# Replacement series in a minibinder against electron transfer flavoprotein subunit alpha

The target was electron transfer flavoprotein subunit alpha from Mycobacteriales.

Target sequence: MAEVLVLVEQDAEGALKKVTSELITAARALGSPSAVVVGAPGSADGIIDGLKEAGAEKIYVAESDDAGSYLISPQVDVLSAIAEQASPAGILVAATADGKEIAGRLGVRLGSGVLADVIDVKDGAVGIHSIFGGAFTVDAVAKGDTPVFSVRPGGVEAARRPAPASASTSRSRPRPRVR

Starting minibinder sequence: GKQYPLNVTFEFDMKNQLKLIDEFVELIKKAILNHPEIKKVDLSDAEKKALVDKKADAFKEQQKAIFRKGLKAENN

Folding the sequences together gives this model.
Amino acid sequence: MAEVLVLVEQDAEGALKKVTSELITAARALGSPSAVVVGAPGSADGIIDGLKEAGAEKIYVAESDDAGSYLISPQVDVLSAIAEQASPAGILVAATADGKEIAGRLGVRLGSGVLADVIDVKDGAVGIHSIFGGAFTVDAVAKGDTPVFSVRPGGVEAARRPAPASASTSRSRPRPRVR
Amino acid sequence: GKQYPLNVTFEFDMKNQLKLIDEFVELIKKAILNHPEIKKVDLSDAEKKALVDKKADAFKEQQKAIFRKGLKAENN
């Protein structure tokens, strides 16, 4: 089953934000959820079990001083590097201000379609937009090898699904590109 | 309260994303104006069009702003 990359969101204290479990849940419609932690050294230390409980089947850890010091560029670099190696069926990020920019930049870098601010995803790289104050929904399809979605916090109800006992963790230390 | 699906599916690729947003929003406008719940509304066709255009064009500009920023950052 192809991987689906999920960018992990943490609060200022390093705890998992609820949107992370919502993204992992949504990712199951597209494939096997792989959580991606990007941040300062130590960012993953307290959250591995929580990611497994949310249903992550693989956990990528990309820690560096640069990832703790810069916004957006480290996330784009890490996610694109993993996507080139793993050929995931898609990438999900939270539709925060930063997450929307991360998704847009990934679409350019990977040459894939991007759906911004969807409330859910479905098989076939479909994203659902809720528009006009929630009065209407409309489906769109993200084309390309690695579709990218920014998903609205609170749109998906997270399901608790502990990872299998064989869930793995992979660590790397990517460097942001100088632009 | 009820959400109404617009029974259209639109495809995006990155090659023409900004142009495709324009086309997507035009399909949305057409689908909403022809929706039974909107046809029931006691307003003129012109008034309905003005309200739908306002909301749909706001959605269009929000979506385009996201991609303009990412496009500039990656093309520099």

All structures were computer models, and every effect on binding was predicted from them rather than measured.

1. Under the p.Ala56Tyr variant, interaction with the target was predicted to be strongly disfavoured relative to the starting design. Ala56, in binder helix 3, had rested against target Phe132. The tyrosine kept that contact, reached target Ile131 and hydrogen-bonded to the Phe132 backbone. Some contacts appeared elsewhere, but binder Glu11, Ile28 and Phe59 lost their packing with target Val141, Val138 and His129, respectively. The large ring probably made room for itself at the expense of the wider fit. The starting design remained the template, the best design so far and the base for the next variant.

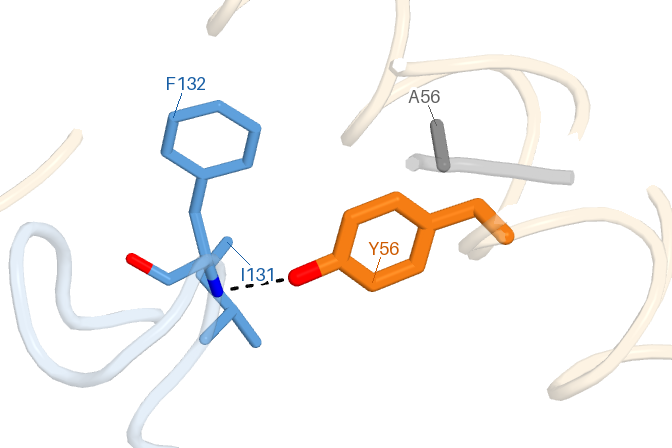
The binder's p.Ala56Tyr replacement beside target Ile131 and Phe132, with the old side chain in gray, the new one in orange and target residues in blue. Each close-up shows one of several predicted models, with close polar atoms joined by dashes; the text goes by what most predictions agree on, which may be fewer bonds.

2. Engineered into the template, p.Thr9Arg was predicted to preserve binding. Thr9, in a binder loop, had only grazed Asp139 and Val141 on a target strand. The longer arginine lay against Val141, and binder Val8 settled against target Val138. This extra packing brought no clear advantage, and Thr9 was retained.

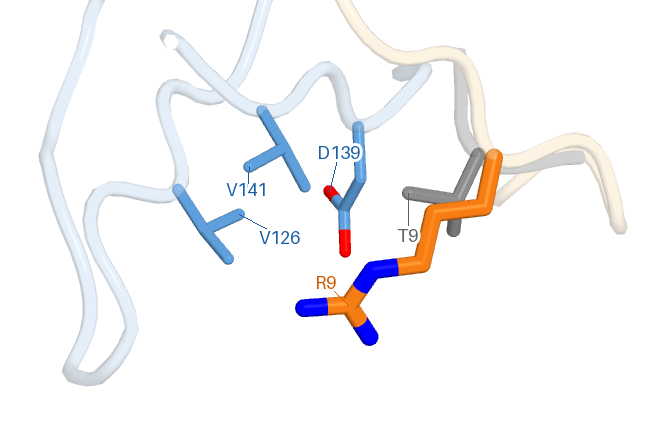
The p.Thr9Arg replacement with target Val126, Asp139 and Val141.

3. The computed effect of p.Gln63Leu on binding, judged against the template, was a reduction. Gln63, in binder helix 3, had formed a hydrogen bond to the backbone of target Ala116. Leucine is similar in size but has no polar group in its side chain, and it made only marginal contact there. Loss of the hydrogen bond was the likely cost, and the replacement was dropped.

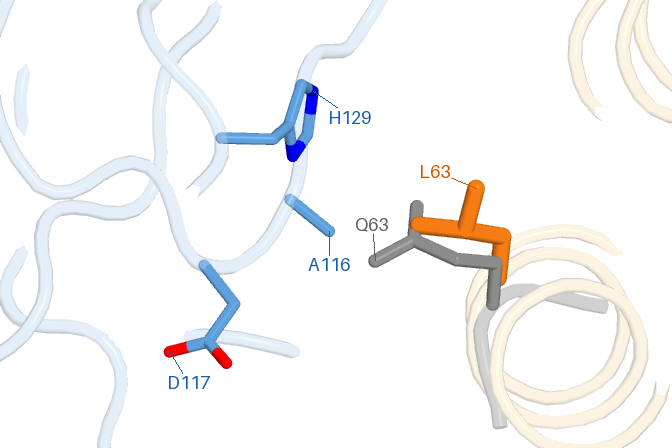
The p.Gln63Leu replacement with target Ala116, Asp117 and His129.

4. The p.Leu6Phe variant was predicted to lose a great deal of affinity. Leu6, in the binder's N-terminal loop, had leaned on target Phe136 while its backbone hydrogen-bonded to that of target Thr137. The variant could not be placed reliably on the target, so no new contacts could be read. A rigid aromatic ring may have fitted poorly where leucine sat, although this remained conjecture. The template kept Leu6.

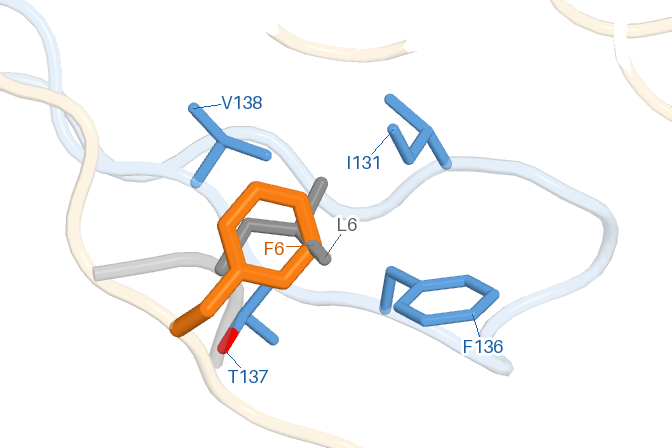
The p.Leu6Phe replacement with target Ile131, Phe136, Thr137 and Val138.

5. For the p.Gly70Ala variant, the predicted strength of binding grew. Gly70, in binder helix 3, had made only faint contact with Gly104, Arg105 and Val108 on a target helix. The added methyl group nestled against Gly104 and Arg105. It plausibly filled the shallow space over the target glycine, and alanine's greater preference for helices may also have steadied the binder. This variant became the template.

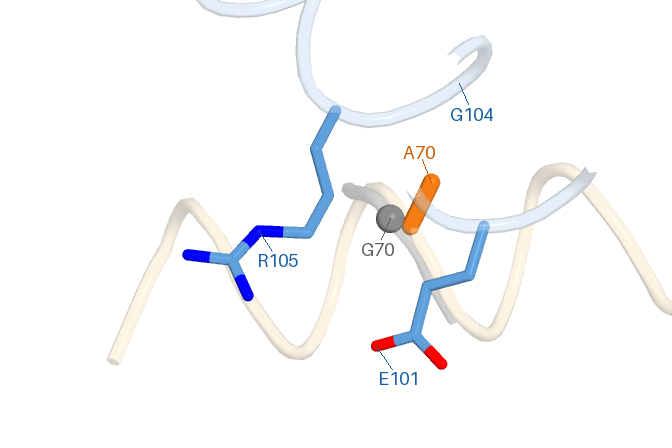
The p.Gly70Ala replacement with target Glu101, Gly104 and Arg105.

6. Under the p.Ala56Lys variant, interaction with the target was predicted to be disfavoured. Where the binder's alanine had sat against target Phe132, lysine only skimmed Ile131 and Phe132. Binder Phe24 and Leu51 gained contacts, but Thr9 parted from target Asp139 and Phe59 from target His129. The His129 contact had also been lost with tyrosine, suggesting that a small residue at binder position 56 let helix 3 seat closely. Ala56 stayed.

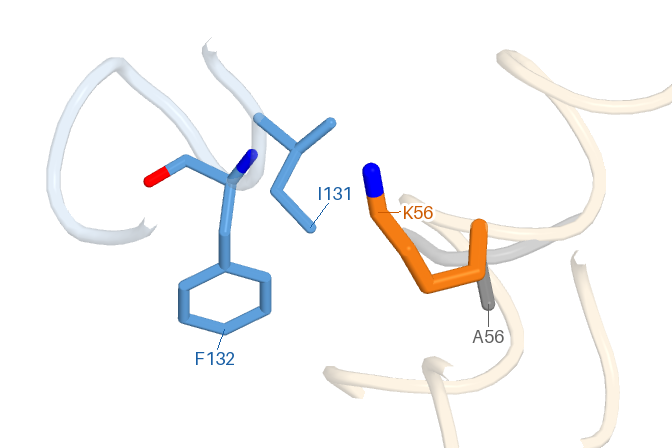
The p.Ala56Lys replacement with target Ile131 and Phe132.

7. Introduced into the template, p.Ile38Tyr left modelled binding about the same. Ile38, in binder helix 2, had packed against target Phe136, and tyrosine did likewise. Either a branched aliphatic side chain or an aromatic one apparently served to cover this part of the target ring. The replacement was not carried forward.

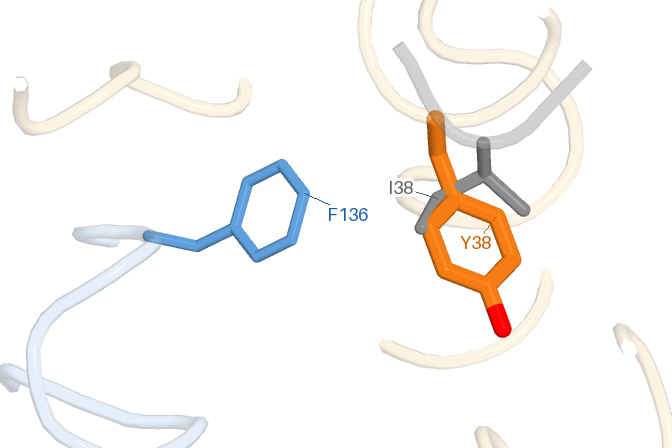
The p.Ile38Tyr replacement with target Phe136.

8. The predicted effect of p.Lys2Arg, judged against the template, was neutral. Lys2, near the binder's N terminus, had brushed target Gly134 and Ala135, while arginine brushed only Ala135. The exchange conserved the positive charge at a position with little hold on the target, which probably explained the indifference. The template was unchanged.

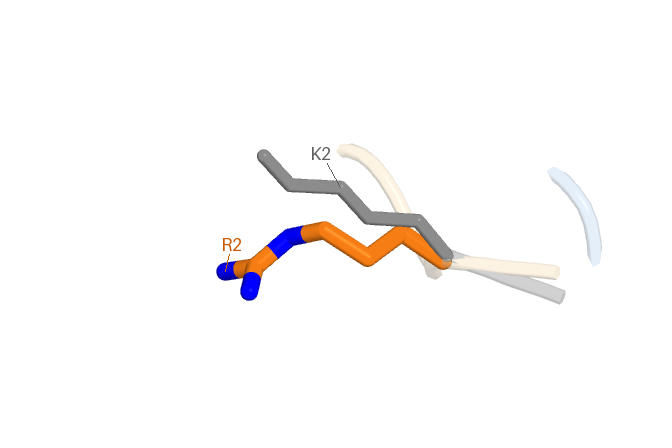
The p.Lys2Arg replacement, with no target residue near enough to be drawn.

9. The p.Lys2Ala variant was expected to keep the affinity of the template. Alanine made the same glancing contacts with target Gly134 and Ala135 as lysine had. Removing both the charge and most of the side chain had no clear effect, suggesting that binder position 2 contributed little to the interface. Lys2 was left in place.

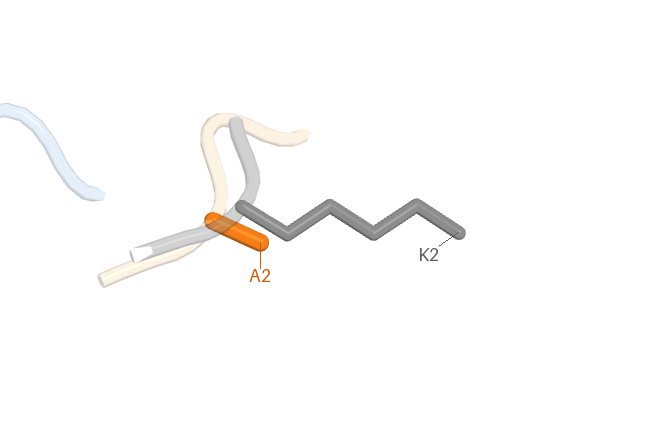
The p.Lys2Ala replacement, with no target residue within drawing distance.

10. For the p.Gln63Asn variant, the computed strength of binding shrank. Asparagine retained the amide but was shorter by a methylene group, and the hydrogen bond to the backbone of target Ala116 gave way to a slight touch. Binder Phe59 also came away from target His129 and Ile131, although binder Glu74 gained packing against target Arg109. Taken with the leucine result, this implied that position 63 needed both a polar group and the reach to deliver it. Gln63 was kept.

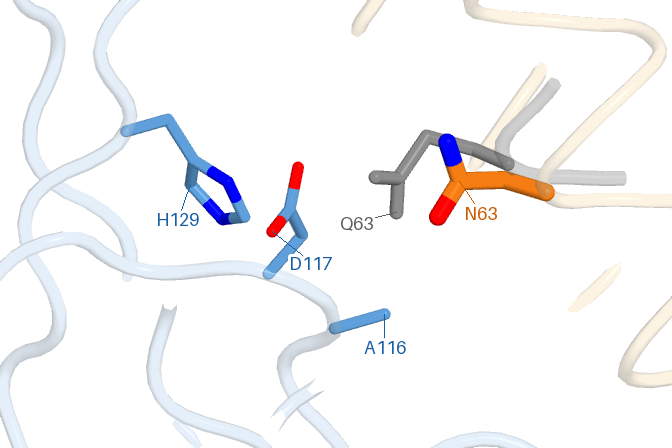
The p.Gln63Asn replacement with target Ala116, Asp117 and His129.

11. Under the p.Val8Asn variant, interaction with the target was predicted to be essentially unaffected. At this binder loop position, valine and asparagine alike made only light contact with target Val138 and Asp139. Binder Phe24 gained packing with target Ala140, while binder Thr9 lost its packing with Asp139. The position seemed too loosely engaged for polarity to matter much, and the template stood.

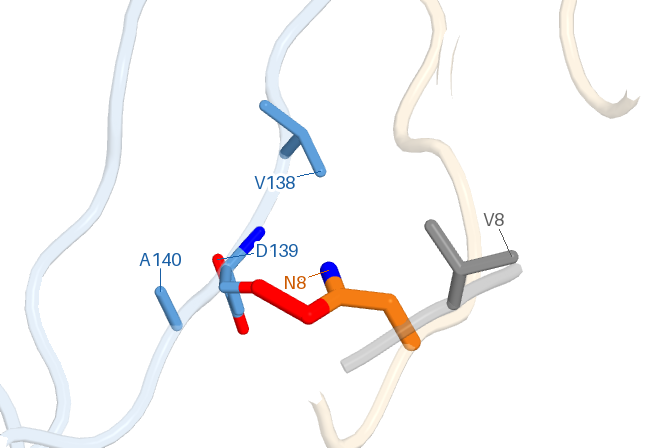
The p.Val8Asn replacement with target Val138, Asp139 and Ala140.

12. Engineered into the template, p.Ala70Trp was predicted to loosen binding. Tryptophan covered target Gly104 and Arg105, as alanine had, and extended to Val108. However, binder Ala73, about a turn further along helix 3, lost its contact with Arg105. The bulky indole probably propped the binder and target helices apart in a space better suited to a methyl group. Ala70 was retained.

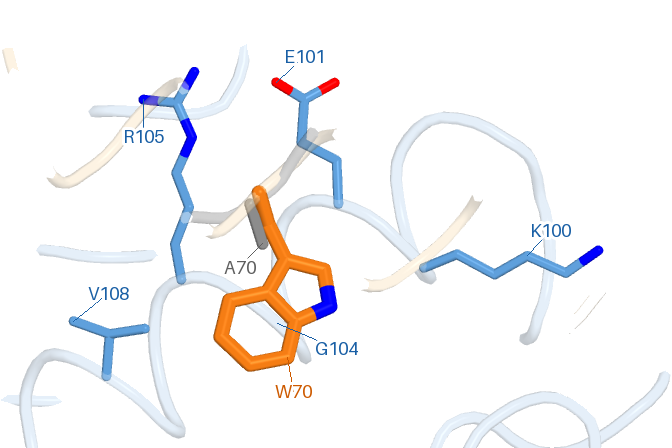
The p.Ala70Trp replacement with target Lys100, Glu101, Gly104, Arg105 and Val108.

13. The modelled effect of p.Phe67Ala on binding, judged against the template, was neutral. Phe67, in binder helix 3, had lain against target Gly104, Val114 and Ala116, whereas alanine made no persistent contact with the target. Elsewhere, binder Phe24 picked up target Ala140. Although the ring had looked well engaged, it apparently gave little net benefit, perhaps because accommodating it carried a cost. The replacement was not adopted.

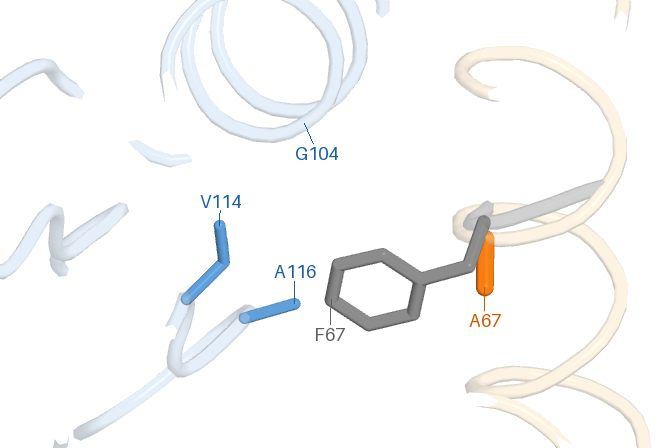
The p.Phe67Ala replacement with target Gly104, Val114 and Ala116.

14. The p.Pro5Ser variant was predicted to match the template in affinity. Pro5, in the binder's N-terminal loop, had scarcely met target Thr137, and serine formed a hydrogen bond to it. At the same time, binder Gln3 lost its hydrogen bond to target Ser130. The gain and the loss may have cancelled, and Pro5 stayed.

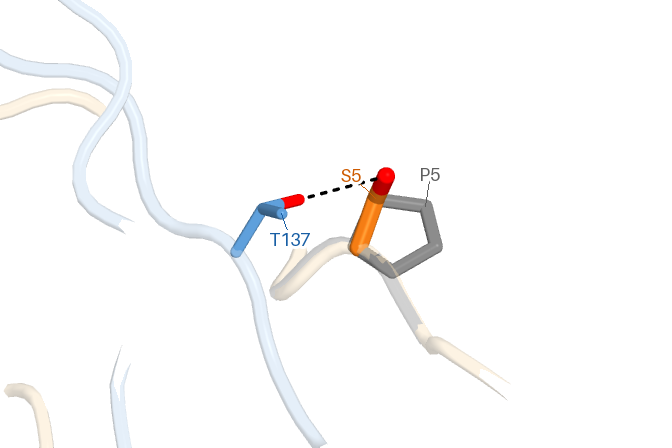
The p.Pro5Ser replacement with target Thr137.

15. For the p.Phe67Ile variant, the predicted strength of binding grew. Isoleucine gave up the ring's packing against target Gly104, Val114 and Ala116, keeping only a light touch on Val114. The gains lay elsewhere, as binder Met14 closed against target Val114 and binder Glu74 against target Arg109. A medium-sized hydrophobic side chain may have let these residues settle while providing support that alanine could not. This variant, which also carried Ala70, became the template.

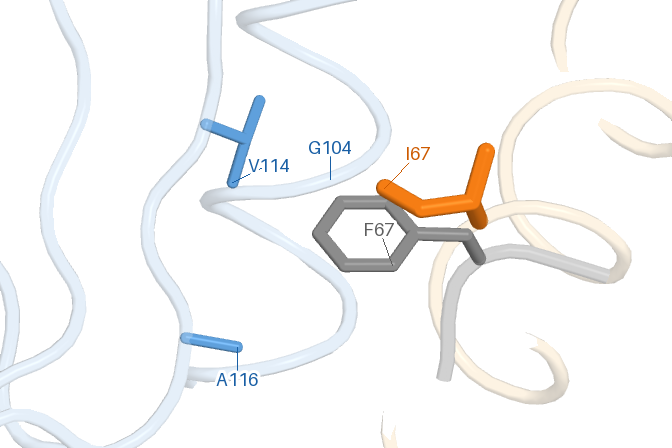
The p.Phe67Ile replacement with target Gly104, Val114 and Ala116.

16. Under the p.Glu74Ala variant, interaction with the target was computed to be disfavoured. Glu74, near the end of binder helix 3, had formed salt bridges with target Arg105 and Arg109 and had lain against both and against Val108. Alanine kept only a faint contact with Val108. Binder Thr9 and Met14 also lost packing with target Asp139 and Gly111, respectively. Removing the negative charge that complemented the arginines was the most likely cause, and Glu74 was kept.

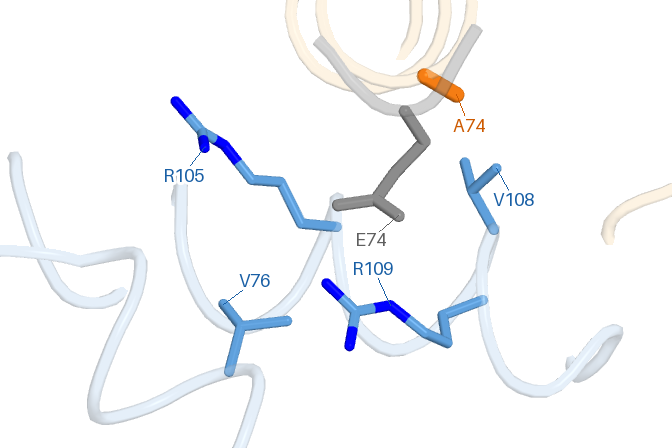
The p.Glu74Ala replacement with target Val76, Arg105, Val108 and Arg109.

17. Placed in the template, p.Leu6His was predicted to loosen binding greatly. Binder Leu6 had fitted against target Phe136 and Val138 and shared backbone hydrogen bonding with Thr137. Histidine lost all of this and merely grazed Thr137. Hydrogen bonds also disappeared on either side, between binder Gln3 and target Ser130 and between the backbones of binder Phe10 and target Asp139. With phenylalanine also having fared badly, leucine's aliphatic shape appeared to anchor this stretch along the target strand. Leu6 remained.

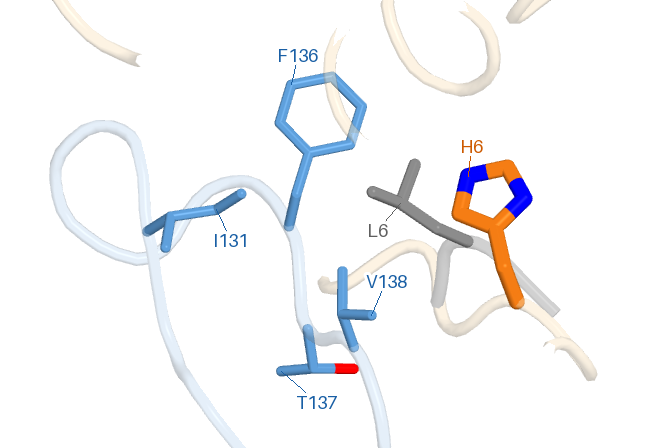
The p.Leu6His replacement with target Ile131, Phe136, Thr137 and Val138.

18. The predicted effect of p.Phe10Glu on binding, judged against the template, was an improvement. Phe10, in the binder's strand, had engaged target Asp139 and Val141 through backbone hydrogen bonds alone. Glutamate kept the pairing with Val141, while binder Thr9 took over hydrogen bonding to the Asp139 backbone in place of its earlier packing. Binder Phe24 also gained contact with target Ala140. A polar residue may have suited a position where the ring did no packing against the target, but the contacts did not clearly explain the gain. The replacement was carried forward.

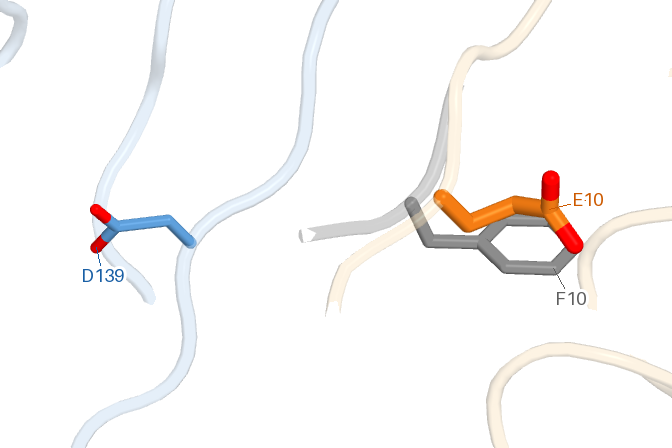
The p.Phe10Glu replacement with target Asp139.

The best design of the series was p.Phe10Glu + p.Phe67Ile + p.Gly70Ala. Its predicted binding was far better than that of the starting design, and its interface was modelled with confidence.

Final sequence: GKQYPLNVTEEFDMKNQLKLIDEFVELIKKAILNHPEIKKVDLSDAEKKALVDKKADAFKEQQKAIIRKALKAENN

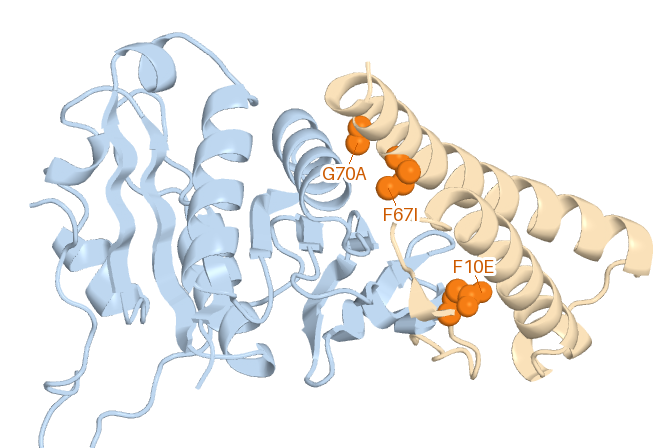
The whole final complex, with the target in pale blue, the binder in pale orange and the side chains that differ from the start as orange spheres.

Along the target strand from Ala135 to Lys143, the predictions favoured a binder that paired backbone to backbone, through Tyr4, Leu6, Glu10 and Phe12. Leucine was strongly preferred at binder position 6, against target Phe136 and Val138, and glutamate was preferred to phenylalanine at position 10. Nearby, binder Phe24, Ile28, Ile32, Ile38 and Phe59 covered the largely hydrophobic surface around target Ile131, Phe132, Phe136 and Val138, although of these only Ile38 was varied. The replacements tried at binder positions 2, 5, 8, 9 and 38 made little difference.

On binder helix 3, the predictions favoured alanine at position 56 against target Phe132, glutamine at 63 to reach the backbone of target Ala116, and a medium-sized aliphatic residue at 67. They also favoured alanine at 70 over target Gly104, and glutamate at 74 opposite target Arg105 and Arg109. They argued against rings at binder position 6, long or bulky side chains at 56 and 70, a shorter or nonpolar side chain at 63, and removal of the acid at 74.